# Fitting an antibody to a charged patch on YdfZ

How do you grip a surface that mixes positive and negative charge? This site on YdfZ, a putative selenoprotein from Escherichia coli, sets arginines and a lysine among acidic residues, with a few leucines between them. Burying a charge costs it its water, so a binder has to offer polar partners in return.

Target: MTTYDRNRNAITTGSRVMVSGTGHTGKILSIDTEGLTAEQIRRGKTVVVEGCEEKLAPLDLIRLGMN

Starting antibody Fv: VH: EVQLVESGGGLVQPGGSLRLSCAASGFTFSKFFMNWVRQAPGKGLEWVGEILRKSSGYTTHYAESVKGRFTISRDDSKNSLYLQMNSLKTEDTAVYYCARDPGFDLDDNDPDDDIAPWGQGTTVTVSS VL: DIVMTQTPLSLSVTPGQPASISCKSSQSSLEVDVEDFLNWVLQKPGQSPQRLIYEASNLVSGVPDRFSGSGSGTDFTLKISRVEAEDVGVYYCMQDGPTYTFGQGTKLEIK

The predicted pose of the binder on its target:
């Protein structure tokens, strides 16, 4: 399942991201999608990032490795 | 009830400064990105800028037309959004709206999150 | 730079008749489905703007179902099946996420 980071870059499970408020980097482990619209997925705390205990919003993430 | 109330508008000379405020109530202010949007007399809506939330580092972004002259800030403890306007020009004359970005918190699950509320606006007139 | 183009810019409609407004986006990025960010906003006379539709076709809570949105790619349409007097105002298409880009607006009036 694909959603979008803060800059409208596509992100999915396995994408490497930076948490914009902390600078922590890690892979996306899962994205909650059941029963949610695209806007709800992107703006809600729907993403599990490796090394983070709390779910994060895609809007708070920056995709890494775009080269 | 979700409310956004702008204040601080008025008449100012070109080159002057003005600070707008937006008081928020009826929702958890700290969870949302906030925007300023303006509307010149008889014209359409124009985005001015945004400020993100704490979890995104309170990052700000601005329309090119105001960059370097306007500064957006927020105080989550006071449920308040601010717009500092410096070096004002006659083309900055407009009604200024604060707008809450749509937000969704699965723990809160507020059914009205899709509304994306706007305030009633405050009028800024830049004139000699 | 995203440019949103609305047609028509002005529309005069007899009550009870349908209305249709078109919005075209200049953006054509392969990675972004513009419909996921496409909103319709109404500004009634003397009032602040209000969102009607998000994600091109989803009605905001409380919006009457005589409003509908459609479109994909770069071409989008707002339809009102039966215009009522309370529908007068200026309609904007807008892309969000995170910055807002507005179309020029379409003024809807009653004949």
């Amino acid at each position: 399942m694909t959603t979008y980071d803060r800059n409208r870059n596509a992100i999915t499970t396995g994408s490497r991201v930076m948490v914009s408020g902390t600078g922590h980097t890690g892979k996306i482990l899962s994205i909650d999608t059941e029963g949610l619209t695209a806007e709800q997925i992107r703006r809600g705390k729907t993403v599990v990032v490796e090394g983070c205990e709390e779910k994060l919003a895609p809007l708070d993430l920056i995709r890494l490795g775009m080269n | 009830e979700v409310q956004l109330v702008e204040s601080g508008g008025g008449l100012v000379q070109p080159g002057g400064s003005l600070r707008l405020s937006c008081a928020a109530s009826g929702f958890t202010f700290s969870k949302f990105f906030m925007n300023w949007v303006r509307q010149a007399p008889g014209k359409g809506l124009e985005w001015v800028g945004e400020i993100l939330r704490k979890s995104s580092g309170y990052t700000t972004h601005y329309a090119e037309s105001v960059k370097g002259r306007f500064t957006i800030s927020r105080d989550d403890s006071k449920n308040s959004l601010y717009l500092q306007m410096n070096s004002l020009k006659t083309e900055d004359t407009a009604v200024y709206y604060c707008a809450r970005d749509p937000g969704f918190d699965l723990d809160d699950n507020d059914p009205d999150d899709d509304i994306a509320p706007w305030g009633q606006g405050t009028t800024v007139t830049v004139s000699s | 730079d995203i440019v949103m183009t609305q047609t028509p810019l002005s529309l005069s409609v007899t009550p009870g008749q349908p209305a249709s407004i078109s919005c075209k986006s200049s953006q054509s990025s392969l990675e972004v489905d513009v419909e996921d960010f496409l909103n319709w906003v109404l500004q009634k006379p003397g009032q602040s703007p209000q969102r009607l539709i998000y994600e091109a076709s989803n009605l905001v809570s409380g919006v009457p179902d005589r409003f509908s949105g459609s479109g994909s790619g770069t071409d989008f349409t707002l339809k009102i099946s039966r215009v009522e007097a309370e529908d007068v105002g200026v309609y904007y298409c807008m892309q969000d996420g995170p910055t807002y880009t507005f179309g020029q607006g379409t003024k809807l009036e009653i004949k």

Each effect below comes from comparing how a model rates predicted interfaces, so structures and outcomes alike are computed, not measured. Antibody residues are marked heavy or light and numbered sequentially along each chain. Every step is compared with the reference, the best design so far, which is initially the starting Fv.

## Step 1: heavy S56K, light D96W

What happens when two small polar residues become lysine and tryptophan?

Result: Predicted binding is far weaker, and the reference stays. Heavy S56 normally hydrogen-bonds to target D60, while light D96 forms a salt bridge with target R43. The variant cannot be placed reliably, so disruption of those bonds is only a plausible explanation.

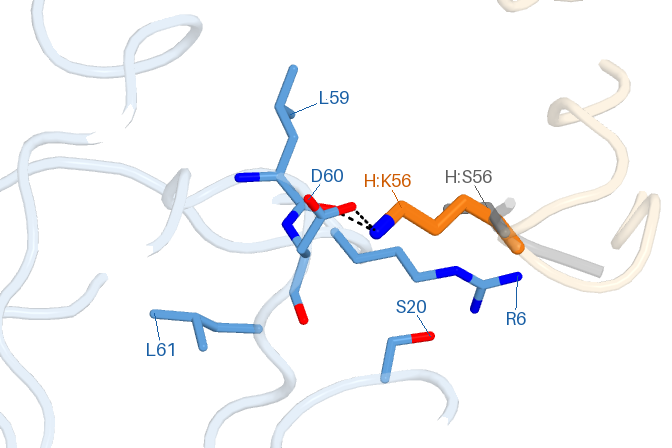
Heavy S56K near target R6, S20 and D60, with the old binder overlaid on the new pose (old side chain gray, new orange, target blue). Each close-up shows one of several predicted models, with close polar atoms joined by dashes; a bond that most other predictions lack is treated as absent in the text.

## Step 2: heavy F33K, light E31D

How does trading a ring for lysine, and shortening an acid, affect the design?

Result: The predicted effect is about neutral, and neither change is kept. Heavy F33 rests against target L59, whereas the lysine sits near the like charges of target R6 and R43. A new salt bridge from heavy E50 to target R6 may compensate. Either acid at light 31 only grazes the target.

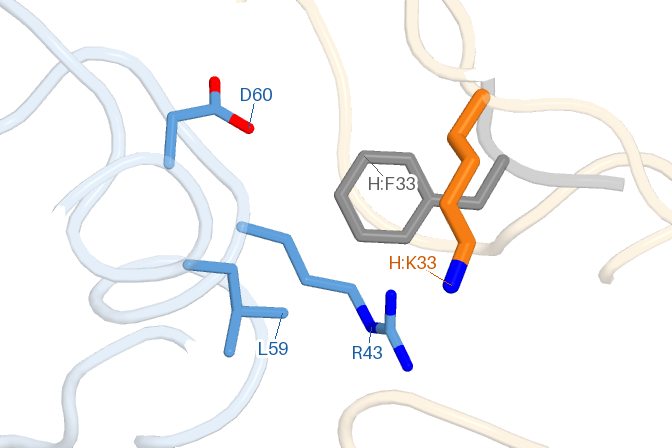
Heavy F33K beside target R43, L59 and D60.

## Step 3: heavy F33W, S55E, D113W

What do two tryptophans and a glutamate do in the heavy loops?

Result: Predicted binding is stronger, and all three changes enter the reference. Heavy W33 keeps the contact with target L59, reaches target R43 and hydrogen-bonds to target D60, using an NH that phenylalanine lacks. Heavy E55 exchanges a hydrogen bond to target D60 for a salt bridge with target K45. Heavy W113 lies against target E39 and Q40, where aspartate had no lasting contact. Any of these could contribute.

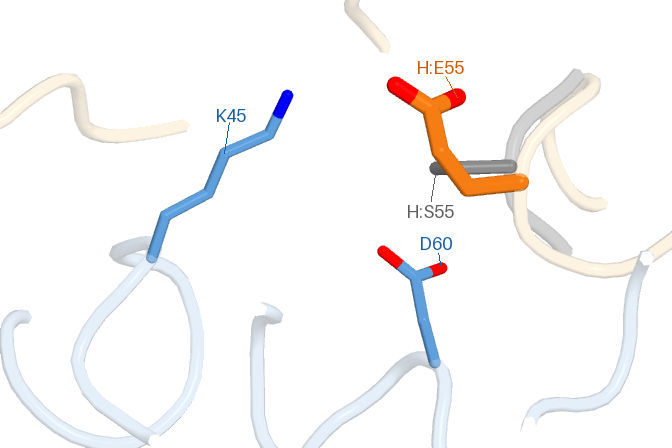
Heavy S55E with target K45 and D60.

## Step 4: heavy S56N, light F37W, light D96Y

How does the interface respond to three larger side chains?

Result: The predicted effect is negative, so the reference stands. Heavy N56 still bonds to target D60 and adds the backbone of target S20, while light W37 extends its packing to target L59. Light Y96, however, gives up salt bridges with target R42 and R43 for a backbone hydrogen bond to target R8. The lost charge pairing may outweigh the additions.

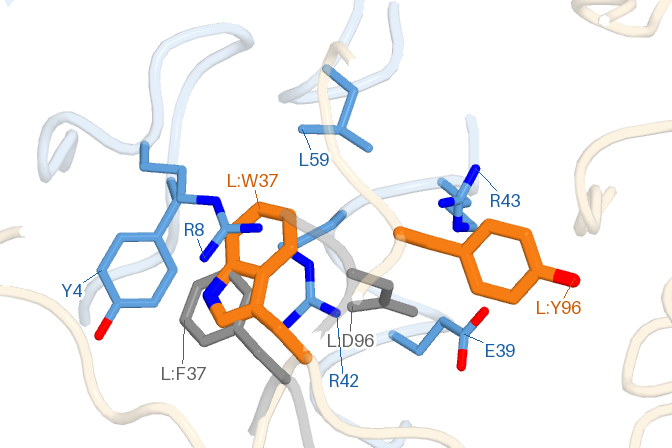
Light F37W and D96Y among target Y4, R8, R42, R43 and L59.

## Step 5: heavy P102D, F104S

What if two nonpolar residues in CDR-H3 turn polar?

Result: Predicted binding is much weaker, and both changes are dropped. In the reference, heavy P102 touches target E39 and R43, and heavy F104 covers target L36, Q40, R43 and G44. Removing that cover is a likely cause, though the new pose is too uncertain to inspect.

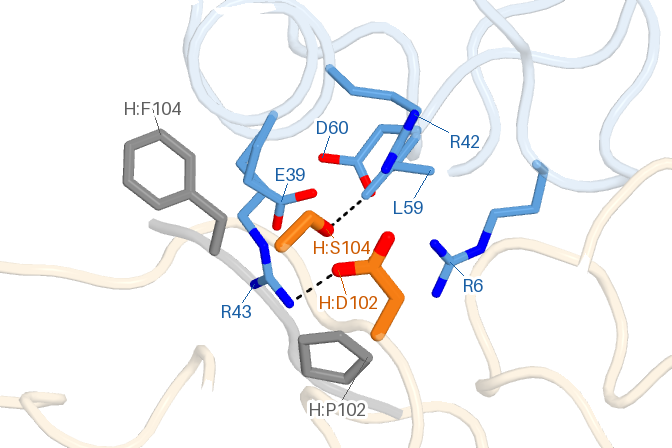
Heavy P102D and F104S near target E39, R42 and R43, with the old binder overlaid on the new pose.

## Step 6: heavy F104W, light D36S

What comes of enlarging a ring while trimming an acid to serine?

Result: The pair gives weaker predicted binding and is set aside. Heavy W104 retains most of phenylalanine's partners but misses target R43, and nearby heavy L106 loses target L36 and T46. Light S36 keeps the backbone bond to target R42 but leaves target A38. Looser packing on either chain could be responsible.

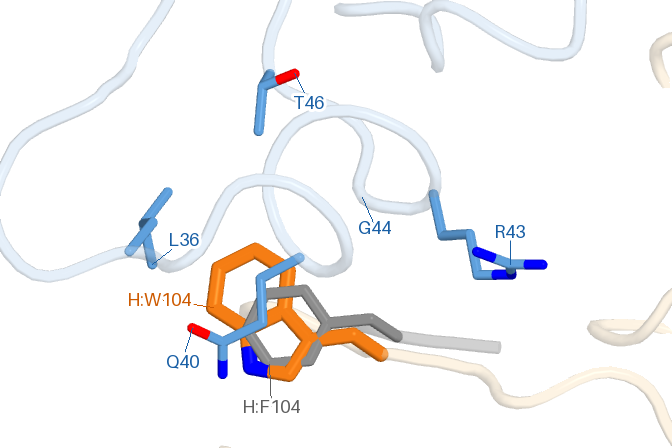
Heavy F104W with target L36, Q40, R43, G44 and T46.

## Step 7: heavy F32Y, W33F, W113Y

Does the choice of aromatic ring matter at these positions?

Result: The predicted effect is probably negative, and the reference is unchanged. Heavy F33 keeps target L59 but loses target R43 and the bond to target D60. Heavy Y113 hydrogen-bonds to target Q40 but leaves target E39. Neither ring at heavy 32 makes a lasting contact. The lost tryptophan contacts may matter, but the evidence is weak.

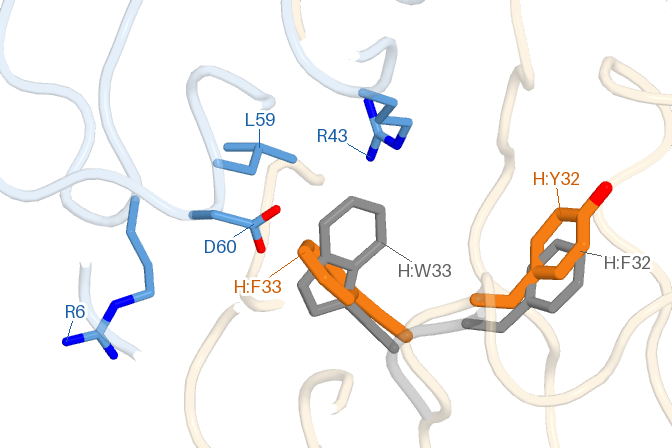
Heavy W33F and F32Y, shown with target R6, R43, L59 and D60.

## Step 8: light E31Q, P98D

What follows from moving a negative charge from CDR-L1 to CDR-L3?

Result: The predicted effect is strongly negative, so neither change survives. Light Q31 loses a backbone hydrogen bond to target Y4. Light D98 forms a salt bridge with target R8, which proline only brushed. Meanwhile, the heavy chain loses some packing on target R6, L36 and R43. These shifts do not readily explain so large a drop.

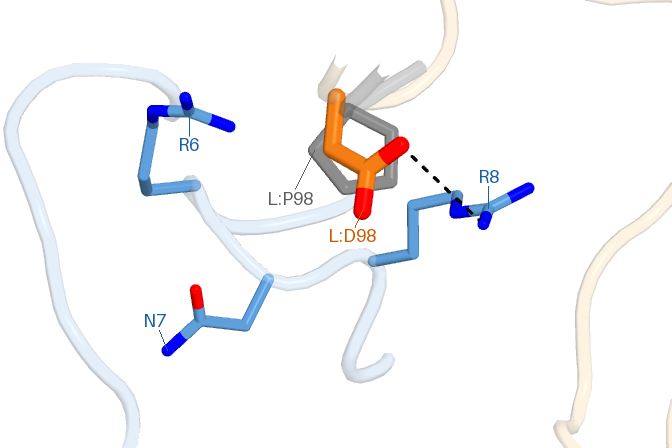
Light P98D beside target R6, N7 and R8.

## Step 9: heavy W33D, G57S, D101Y

What if a ring becomes an acid, an acid a ring, and a glycine a serine?

Result: Predicted binding is about the same, and the reference remains. Heavy D33 loses all of tryptophan's regular contacts. Heavy Y101 still touches target R43 but cannot form the salt bridge, and heavy 57 stays at the fringe near target G21. The contacts do not explain why this costs so little.

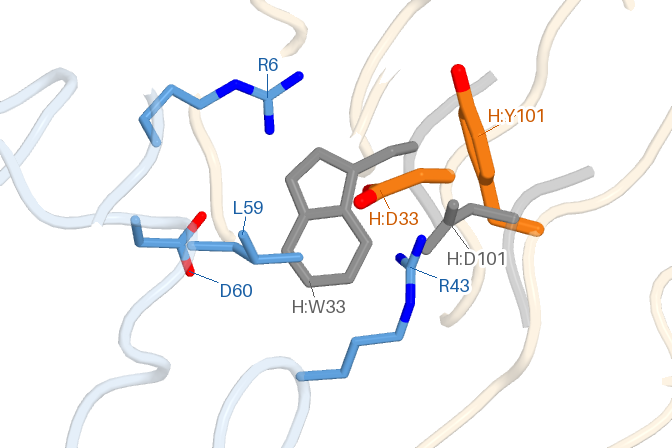
Heavy W33D and D101Y with target R6, R43, L59 and D60.

## Step 10: light V32M, F37D, E55Y

How does the light chain fare with a new methionine, aspartate and tyrosine?

Result: Far weaker predicted binding rules this set out. In the reference, light V32 touches target R8, light F37 lies against target Y4, R8 and R42, and light E55 hydrogen-bonds to target T37 and the backbone of target A38 and E39. An acid suits such a helix start, where backbone NH groups are exposed. The variant has no dependable pose, and no single change can be blamed.

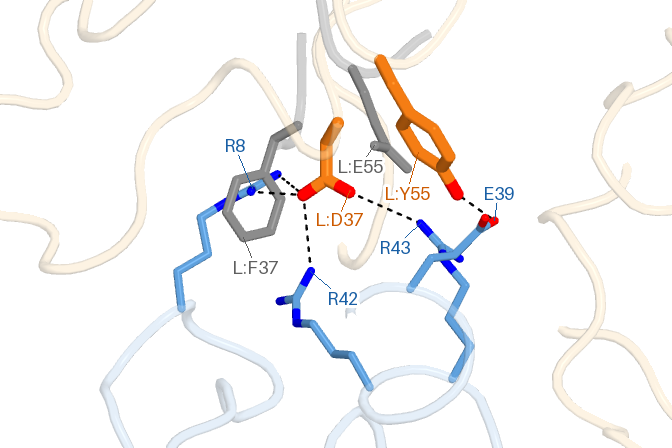
Light E55Y and F37D near target R8, E39, R42 and R43, with the old binder overlaid on the new pose.

## Step 11: heavy W33Y, W113D

What happens when these tryptophans give way to tyrosine and aspartate?

Result: Predicted binding hardly moves, and the reference keeps both tryptophans. Heavy Y33 still touches target L59 and hydrogen-bonds to target D60, while heavy D113 loses target E39 and Q40. Tryptophan appears to be optional at both positions.

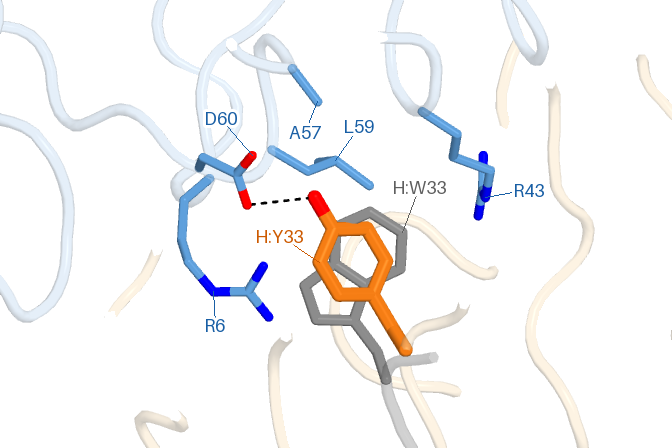
Heavy W33Y among target R43, A57, L59 and D60.

## Step 12: heavy L106M, light Y54R

What do methionine in CDR-H3 and arginine in the light framework bring?

Result: The predicted effect is positive, making this the new reference. Heavy L106 touched target L36 and T46, while the longer, flexible methionine lies along target D32, G44, K45 and T46. Light R54 only skims target T37 and E39, giving up tyrosine's packing on the latter. Methionine's reach may help, but the changes are not tested apart.

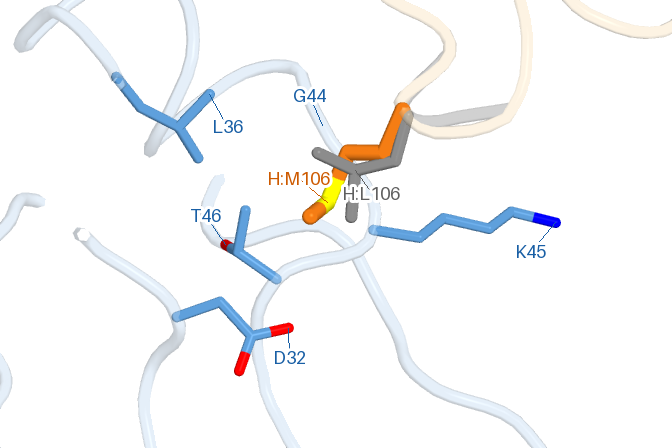
Heavy L106M with target D32, L36, G44, K45 and T46.

## Step 13: heavy R53D, heavy W113T, light E55R

What is the effect of reversing two charges and removing a ring?

Result: Predicted binding is far weaker, leaving the reference in place. The changes remove heavy R53's salt bridge with target D60, heavy W113's packing, and light E55's bonds at the helix start. No trustworthy pose emerges, but an acid would be expected to repel target D60, and an arginine side chain cannot accept bonds from backbone NH groups.

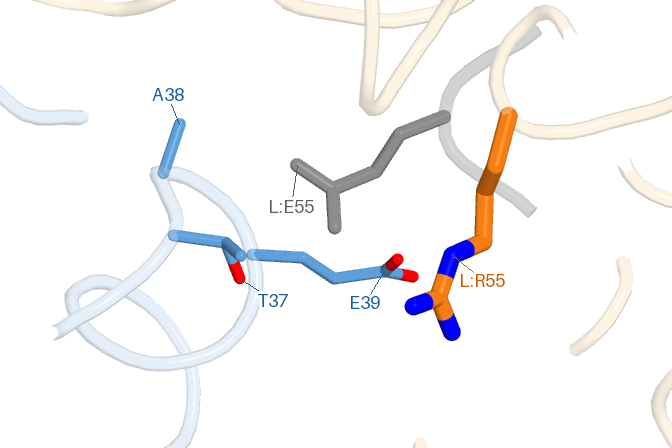
Light E55R with target T37, A38 and E39.

## Step 14: heavy A116M, light V32S

What if an alanine grows to methionine and a valine becomes serine?

Result: The predicted effect is large and positive, and both changes are kept. Light V32 simply leaned on target R8, whereas serine hydrogen-bonds to it and touches target Y4. Heavy 116 makes no lasting target contact in either form. Elsewhere, heavy E50 and H61 gain packing on target R6, and heavy T59 bonds to target S20. Serine offers the more direct explanation, though methionine could act indirectly.

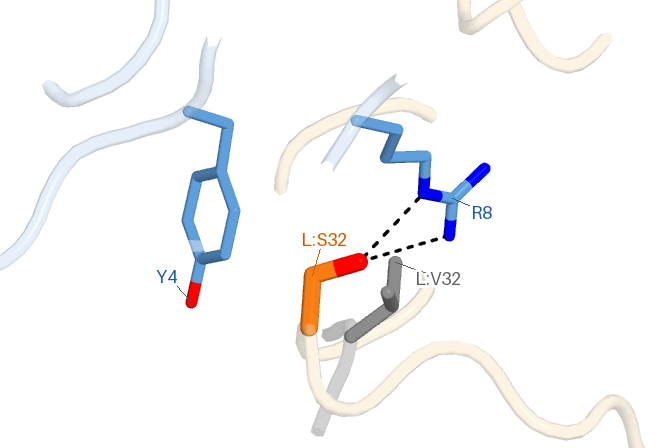
Light V32S beside target Y4 and R8.

## The resulting design

The design from step 14 is the best overall, with a confidently modelled interface and far stronger predicted binding than the start. It carries heavy F33W, S55E, L106M, D113W and A116M, plus light V32S and Y54R.

Final Fv: VH: EVQLVESGGGLVQPGGSLRLSCAASGFTFSKFWMNWVRQAPGKGLEWVGEILRKESGYTTHYAESVKGRFTISRDDSKNSLYLQMNSLKTEDTAVYYCARDPGFDMDDNDPDWDIMPWGQGTTVTVSS VL: DIVMTQTPLSLSVTPGQPASISCKSSQSSLESDVEDFLNWVLQKPGQSPQRLIREASNLVSGVPDRFSGSGSGTDFTLKISRVEAEDVGVYYCMQDGPTYTFGQGTKLEIK

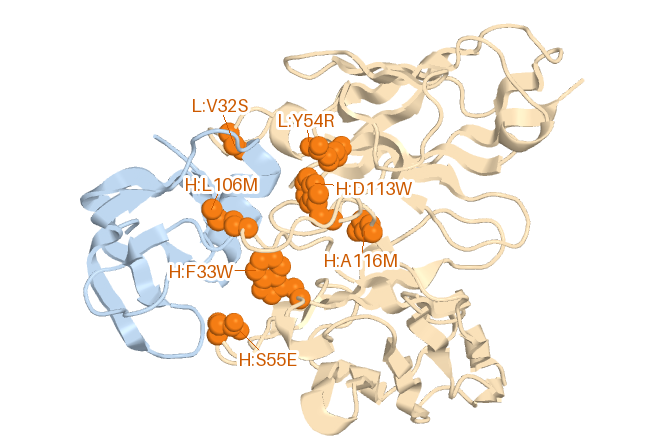
The whole final complex, with the target pale blue, the binder pale orange and side chains that differ from the start as orange spheres.

## What YdfZ wants from a binder

The predictions favor well-placed polar partners: an acid at light 96 for target R42 and R43, an acid at light 55 for the helix start at target T37 to E39, and heavy R53 and S56 for target D60. Glutamate at heavy 55 facing target K45, and serine at light 32 facing target R8, both belong to favorable combinations.

Around these, the favored packing comes from heavy P102 and F104 near target R43, light F37 against target Y4, R8 and R42, and a flexible methionine at heavy 106. Heavy 33, 101 and 113 appear more tolerant than their contacts suggest.

The predictions disfavor reversing charge at heavy 53 or light 55, putting rings in place of the acids at light 55 or 96, and making heavy 102, heavy 104 or light 37 polar. Designs that enlarge those two phenylalanines also fare worse, and an extra salt bridge, as at light 98, guarantees nothing. Because every step combines changes, each of these preferences remains an inference.